# Nanobody substitutions against an ABM domain-containing protein

The target was an ABM domain-containing protein from Alphaproteobacteria.

Target sequence: MKTLLLFTLINLSGAGAAFAETCGTVKDDTATTAEIVEFRLVDGATQEQFLASAQATTEYLCETDGFVRRSLSRDETGLWTDYVEWTSAELAKTAAEAAMQREDMMPFMMAIDPETISLRYADISTIE

Starting nanobody, numbered sequentially along the chain: QVQLVESGGGLVQPGGSLRLSCAASGITFGLYIEGWYRQAPGKQRELVARSISDVVTLYADSVKGRFTISRDNDKSTVYLQMNSLKPEDTAVYYCNIIRIKDLFSGGKISWGQGTQVTVSS

Predicted starting complex, target first:
Amino acid sequence: MKTLLLFTLINLSGAGAAFAETCGTVKDDTATTAEIVEFRLVDGATQEQFLASAQATTEYLCETDGFVRRSLSRDETGLWTDYVEWTSAELAKTAAEAAMQREDMMPFMMAIDPETISLRYADISTIE
Amino acid sequence: QVQLVESGGGLVQPGGSLRLSCAASGITFGLYIEGWYRQAPGKQRELVARSISDVVTLYADSVKGRFTISRDNDKSTVYLQMNSLKPEDTAVYYCNIIRIKDLFSGGKISWGQGTQVTVSS
């Protein structure tokens, strides 16, 4: 017998707010590390399909130790940036390795052109 | 670290079929992205077909319904079945296999020599 779990997602209307409030609770941990990934999509992947696959990664990130917040953007040339803030670089790297073993992450990874990937980690400074 | 050898190309008439093979060595267990690409003279290399096991598959619009990517894990081999071939399918075909855990580790994608497919008009 399969147990049906019904999750109510809180949907926020409006551009620019999609990921800051998606975990059901506000993440208030201090971010010290930015994980910055740039990439292009493969031919045949649409923006709509890609965004749906990226939304499906939300449950994983919200359950992941050290995750603080995420912003996903695309410039006018079609270059995407997945910017994720973490409480430490070690937790970010651990989370990335674990994500790459999960089948529910595969549609997201499938859309990305691997020859275009650039990954770096940066220390976050607070500016008043 | 993955070594790839493409084979199965040749000369065929329009409407014909070919099956390309990509023998891979150095692969360890895990989820993989396998892909077929092609490059015609004077053009950029383009994606033809791409898959992660049985989970997700993508095809270029120009080959949908005619080409099928598949793999045999026991033989460490990826295939491209090409049916209803057209002169515009003429190109050197390359395979690529990337272990998913290496996707963001800064690993460089290695390309083999490819296999020539010529569809005579």

All structures and outcomes described here were predicted by computation, and none was measured in an experiment.

## CDR2 and CDR3 against target Met106 to Ile117

Candidate 1, Arg50Trp in CDR2, scored below the starting design, which remained the reference. Arg50 had hydrogen-bonded to the backbone of target Met110 and Ile112 while lying against Val42, Met110 and Pro114. With tryptophan, the nanobody could not be placed reliably. A rigid indole probably could not reproduce the reach and hydrogen bonding of arginine.

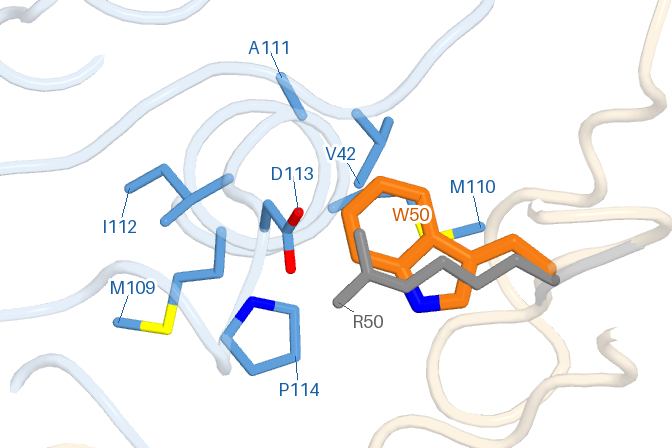
Arg50Trp laid onto the earlier pose near target Val42, Met110, Ile112 and Pro114, with the old side chain gray, the new one orange and target residues blue. Throughout, dashed lines are the polar contacts of just the one model drawn; some don't hold up in repeat predictions, and the text doesn't count them.

Candidate 2, Leu103Phe in CDR3, scored far above the reference and replaced it. Phenylalanine kept leucine's contacts with target Met109, Pro114 and Ile117 and added Ile112. Binder Phe104 gained target Phe108, binder Ile100 exchanged target Met106 for Met109, and binder Arg50 lost target Val42. The larger, flat ring seemed to fill this hydrophobic patch more completely.

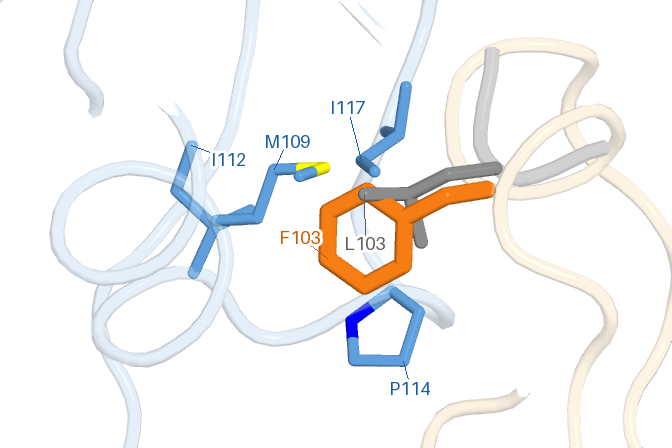
Leu103Phe among target Met109, Ile112, Pro114 and Ile117.

With Ile52Ser in CDR2, candidate 3 scored about level with the reference and was not kept. Serine held target Met110 but let go of Met106, and binder Phe104 lost target Phe108. Binder Ile33 and Ile100 picked up target Met110 and Met106, respectively, which may have compensated for the smaller side chain.

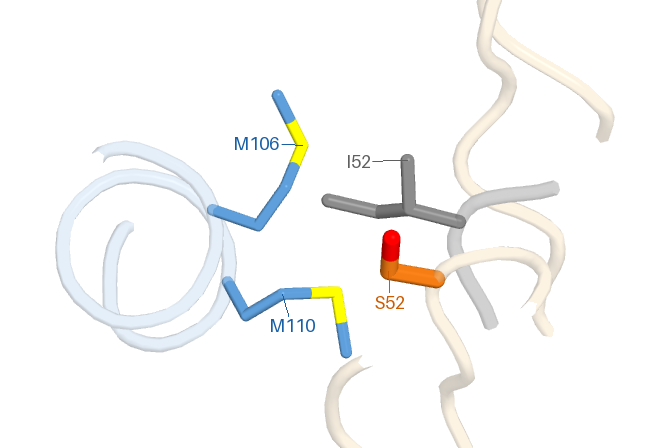
Ile52Ser beside target Met106 and Met110.

Phe103Trp in CDR3 put candidate 4 far below the reference. Phenylalanine had fitted against target Met109, Ile112, Pro114 and Ile117, whereas tryptophan gave no dependable binding arrangement. The patch apparently had room for something larger than leucine, but not for a fused double ring.

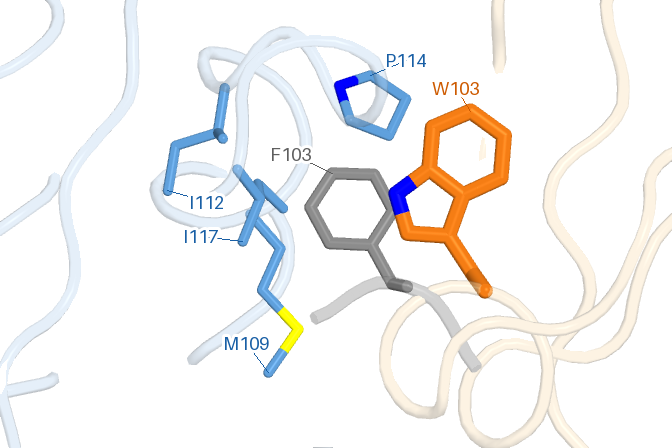
Phe103Trp with target Met109, Ile112, Pro114 and Ile117.

Candidate 5 paired Ile33Val in CDR1 with Arg50Ile in CDR2 and scored far below the reference. Its position on the target was uncertain. Ile33 had only grazed target Met110, while Arg50 had made backbone hydrogen bonds that an isoleucine side chain cannot form. Losing arginine was therefore the likelier cause, although the two effects were not separated.

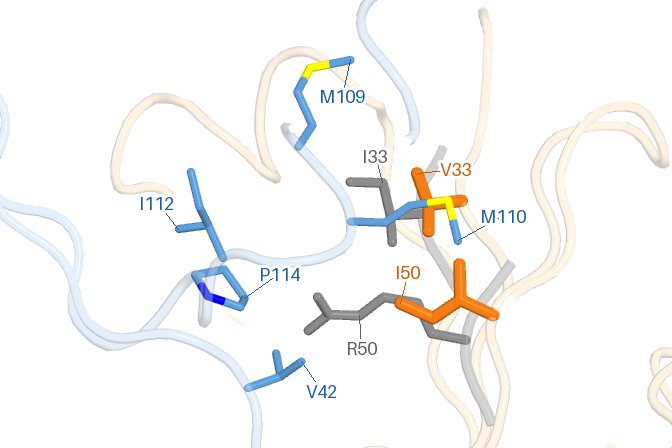
Arg50Ile and Ile33Val near target Val42, Met109, Met110, Ile112 and Pro114.

## CDR1 and the hydrophobic face of the loops

Candidate 6, Phe29Ser in CDR1, scored about the same as the reference, which was retained. Neither residue touched the target consistently, so removing the ring presumably cost the interface little.

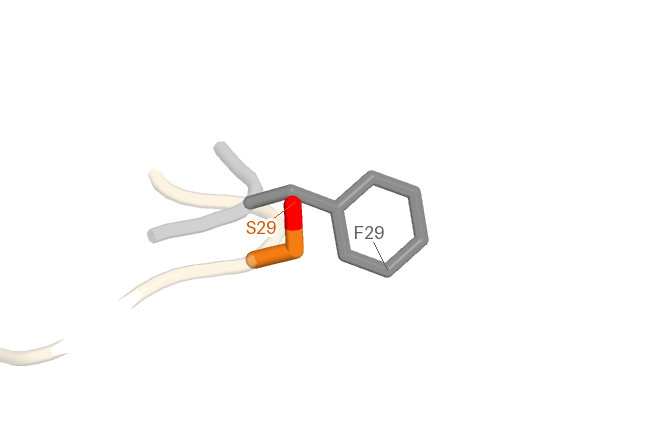
Phe29Ser, with no target residue near enough to draw.

Combining Arg50Gln in CDR2 with Phe103Trp in CDR3, candidate 7 scored far below the reference. Both the backbone-binding arginine and the ring against target Met109 and Ile117 were replaced, and no trustworthy complex emerged. Phe103Trp alone had done similar damage, so glutamine's share could not be judged.

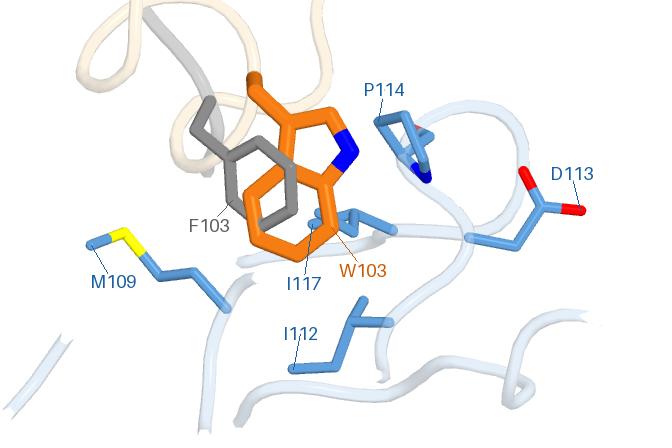
Phe103Trp laid onto the earlier pose beside target Met109, Ile112, Pro114 and Ile117.

Candidate 8 carried Ile100Pro in CDR3 and scored below the reference. Proline stayed against target Met100 but no longer reached Met109. Binder Val55, Ile98 and Phe104 also lost target Met106, Pro114 and Phe108, respectively, although binder Leu58 gained target Met110. Proline restricts the backbone, and these scattered losses suggested that it had altered how the loop sat.

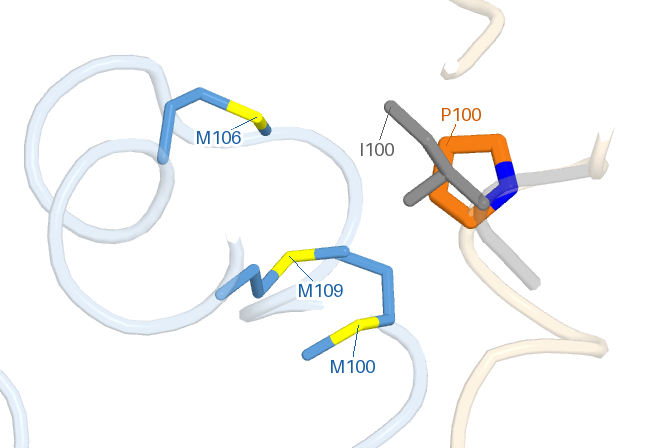
Binder Ile100Pro next to target Met100, Met106 and Met109.

Val56Leu in CDR2 and Phe104Trp in CDR3 lifted candidate 9 above the reference, and both were carried forward. Leu56 kept valine's contacts with target Pro107 and Met110 and extended to Met106. Trp104 met the same target residues as phenylalanine had: Val37, Met100, Phe108, Met109, Ile112 and Ile117. Either larger side chain could have buried more nonpolar surface, and neither was tested alone. Tryptophan was evidently accommodated here, unlike at position 103.

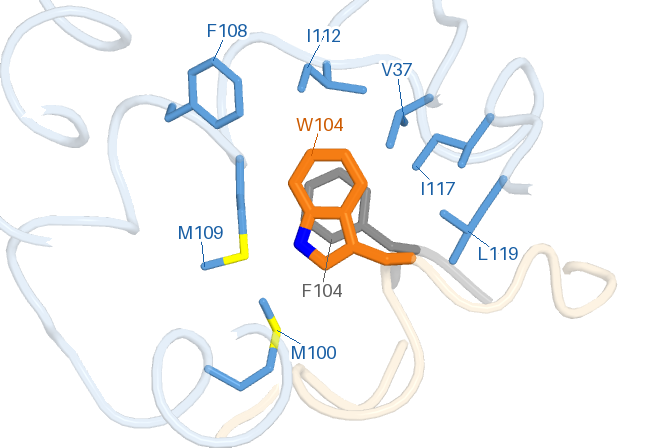
Phe104Trp among target Val37, Met100, Phe108, Met109, Ile112 and Ile117.

## CDR2 and the neighbouring loops around the target methionines

Candidate 10 combined Arg50Gln and Val55Ala in CDR2 with Ile109Thr in CDR3, and it scored below the new reference. Gln50 still touched target Met110 and bonded to its backbone, but lost the bond to Ile112 and the contact with Pro114. Ala55 fell short of target Met106, which binder Leu31 also lost. Thr109 replaced packing against target Glu115 with a hydrogen bond. That bond apparently did not offset the combined losses.

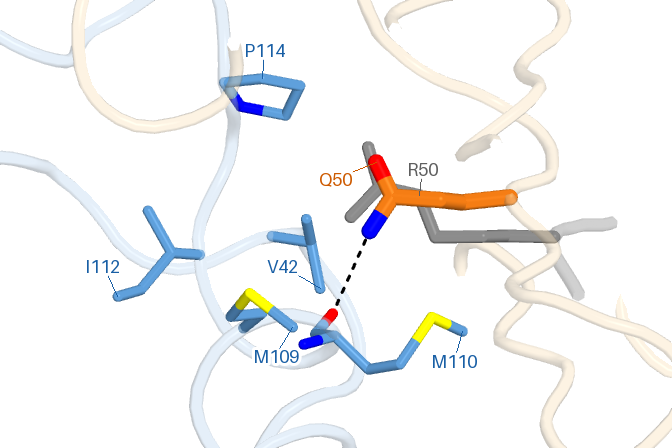
Arg50Gln near target Met110, Ile112 and Pro114.

For candidate 11, Ile52Ser in CDR2 plus Ser105Asp in CDR3, the score was essentially unchanged, and the reference stood. Ser52 again gave up target Met106, while binder Ile33 gained target Met106 and Met110, and binder Leu58 reached target Ala45. Binder Arg50 lost target Pro114, and framework Trp111 lost its hydrogen bond to target Glu115. Position 105 made no lasting contact with either side chain. The gains and losses may have cancelled.

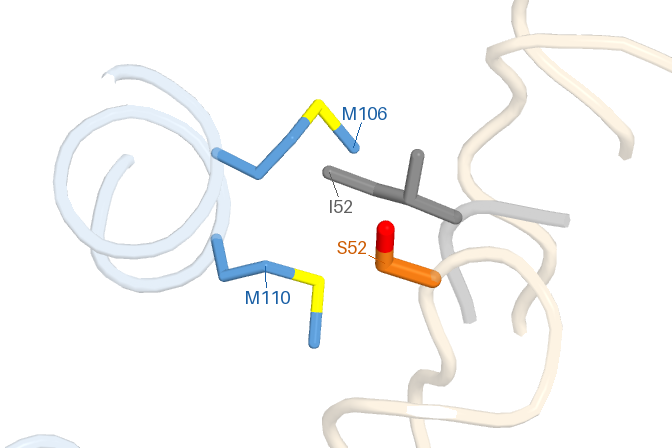
Ile52Ser alongside target Met106 and Met110.

Candidate 12, with Leu31Arg in CDR1, Ile52Ser in CDR2 and Lys101Ser in CDR3, scored above the reference and took its place. Arg31 traded leucine's contact with target Met106 for a hydrogen bond to the backbone of target Met100. Ser52 kept only target Met110, and binder position 101 merely brushed target Met100 before and after. Binder Ile33 and Ile100 took over target Met106, with Ile33 also meeting Met110, while binder Arg50 lost target Pro114. Since Ile52Ser had been neutral alone, the new hydrogen bond was a plausible contributor, but no candidate isolated it.

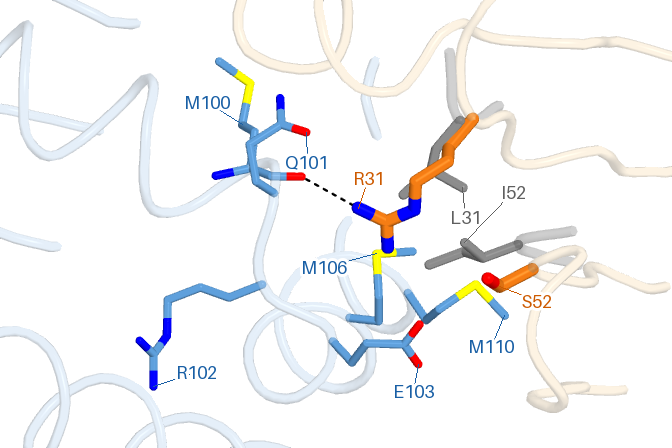
Leu31Arg and Ile52Ser near target Met100, Glu103, Met106 and Met110.

## CDR3 and the edges of the interface

Ser51Asn in CDR2, together with Gly106Phe and Ile109Leu in CDR3, left candidate 13 below the reference. Asn51 remained at the fringe of target Met110, and Leu109 preserved the contacts with target Pro114 and Glu115. Phe106 found no stable partner, whereas glycine had skimmed target Pro114 and Ile117. Binder Arg50 regained target Pro114, but binder Leu58 lost target Val42 and Gly44. The contacts did not identify which substitution was responsible.

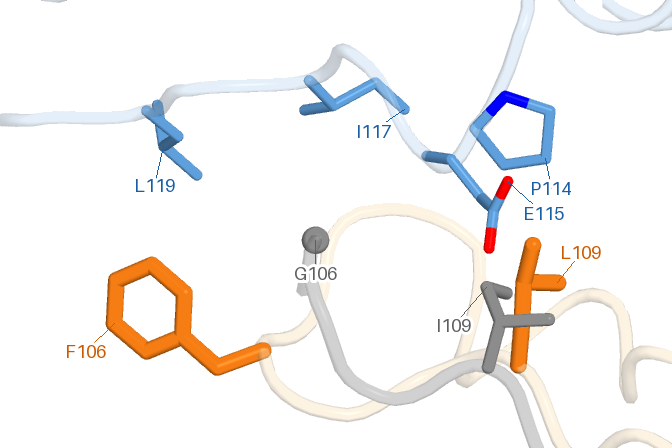
Ile109Leu and Gly106Phe near target Pro114, Glu115, Ile117 and Leu119.

Candidate 14, Phe103Tyr with Gly107Arg, both in CDR3, scored far below the reference. Tyr103 kept target Met109, Pro114 and Ile117 but lost Ile112, and binder Trp104 lost target Phe108 and Ile112. Position 107 had no persistent contact in either form. A hydroxyl in this nonpolar patch may have displaced both rings, though replacing a flexible glycine could also have distorted the loop.

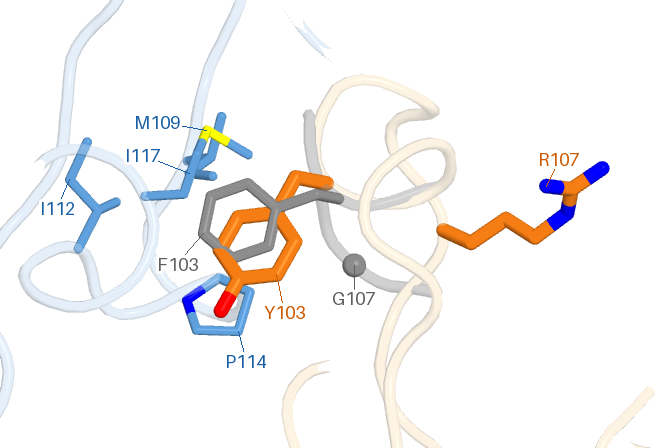
Phe103Tyr and Gly107Arg with target Met109, Ile112, Pro114 and Ile117.

With Leu58Ile in CDR2 and Ile98Val in CDR3, candidate 15 scored below the reference. Leu58 had rested on the target loop at Val42, Gly44 and Ala45, whereas isoleucine, branched closer to the backbone, touched target Met110 instead. The shorter Val98 lost target Pro114. Both substitutions preserved hydrophobicity, which suggested that shape or reach mattered at one or both positions.

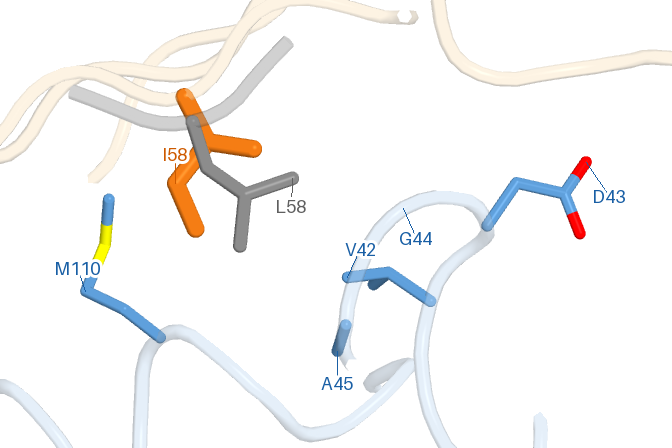
Leu58Ile near target Val42, Gly44, Ala45 and Met110.

Candidate 16 placed Phe29Ser in CDR1 of the current reference, scored about even with it and was not adopted. As before, neither side chain engaged the target steadily.

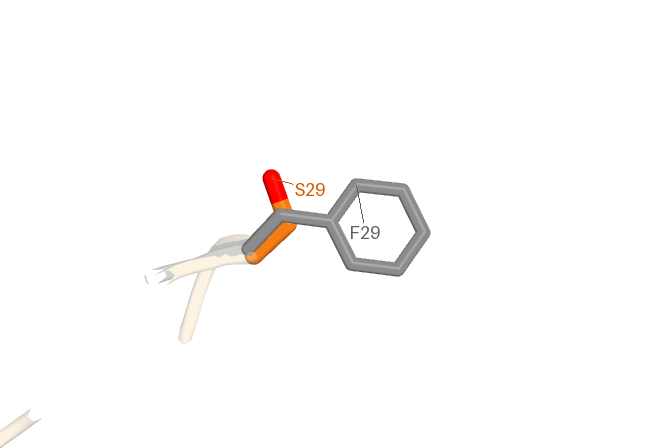
Phe29Ser, with no target residue within drawing distance.

Candidate 17, Ser53Asn in CDR2, scored on a par with the reference and did not replace it. Serine had made no regular contact, and asparagine only just reached target Glu103, probably too lightly to matter.

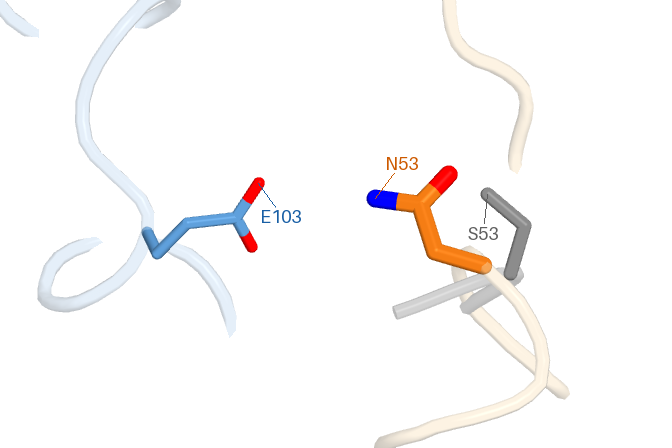
Ser53Asn beside target Glu103.

## The whole interface

The best design was candidate 12, which scored far above the start and had a confidently predicted interface. It carried Leu31Arg, Ile52Ser, Val56Leu, Lys101Ser, Leu103Phe and Phe104Trp.

Final sequence: QVQLVESGGGLVQPGGSLRLSCAASGITFGRYIEGWYRQAPGKQRELVARSSSDVLTLYADSVKGRFTISRDNDKSTVYLQMNSLKPEDTAVYYCNIIRISDFWSGGKISWGQGTQVTVSS

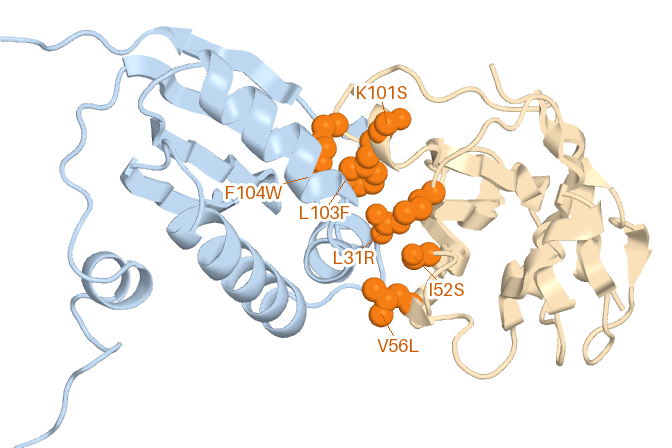
The final complex, with the target pale blue, the binder pale orange and side chains that differ from the start shown as orange spheres.

The predictions favored closely fitted hydrophobic side chains on this methionine-rich surface, supported by hydrogen bonds to the target backbone. The clearest preferences were phenylalanine at binder position 103, against target Met109, Ile112, Pro114 and Ile117, and arginine at binder position 50, bonding to target Met110 and Ile112. Binder Trp104, Leu56 and Arg31 were also favored, though only tested in combinations. Binder Ile33, Leu58, Ile98, Ile100 and Ile109 supplied the surrounding aliphatic packing, while positions 29, 52, 53 and 105 tolerated the polar residues tried.

The predictions argued against replacing binder Arg50, putting tryptophan at 103 or introducing proline at 100. With less certainty, because the substitutions came in groups, they also disfavored tyrosine at 103, isoleucine at 58, valine at 98 and bulky replacements for binder Gly106 and Gly107.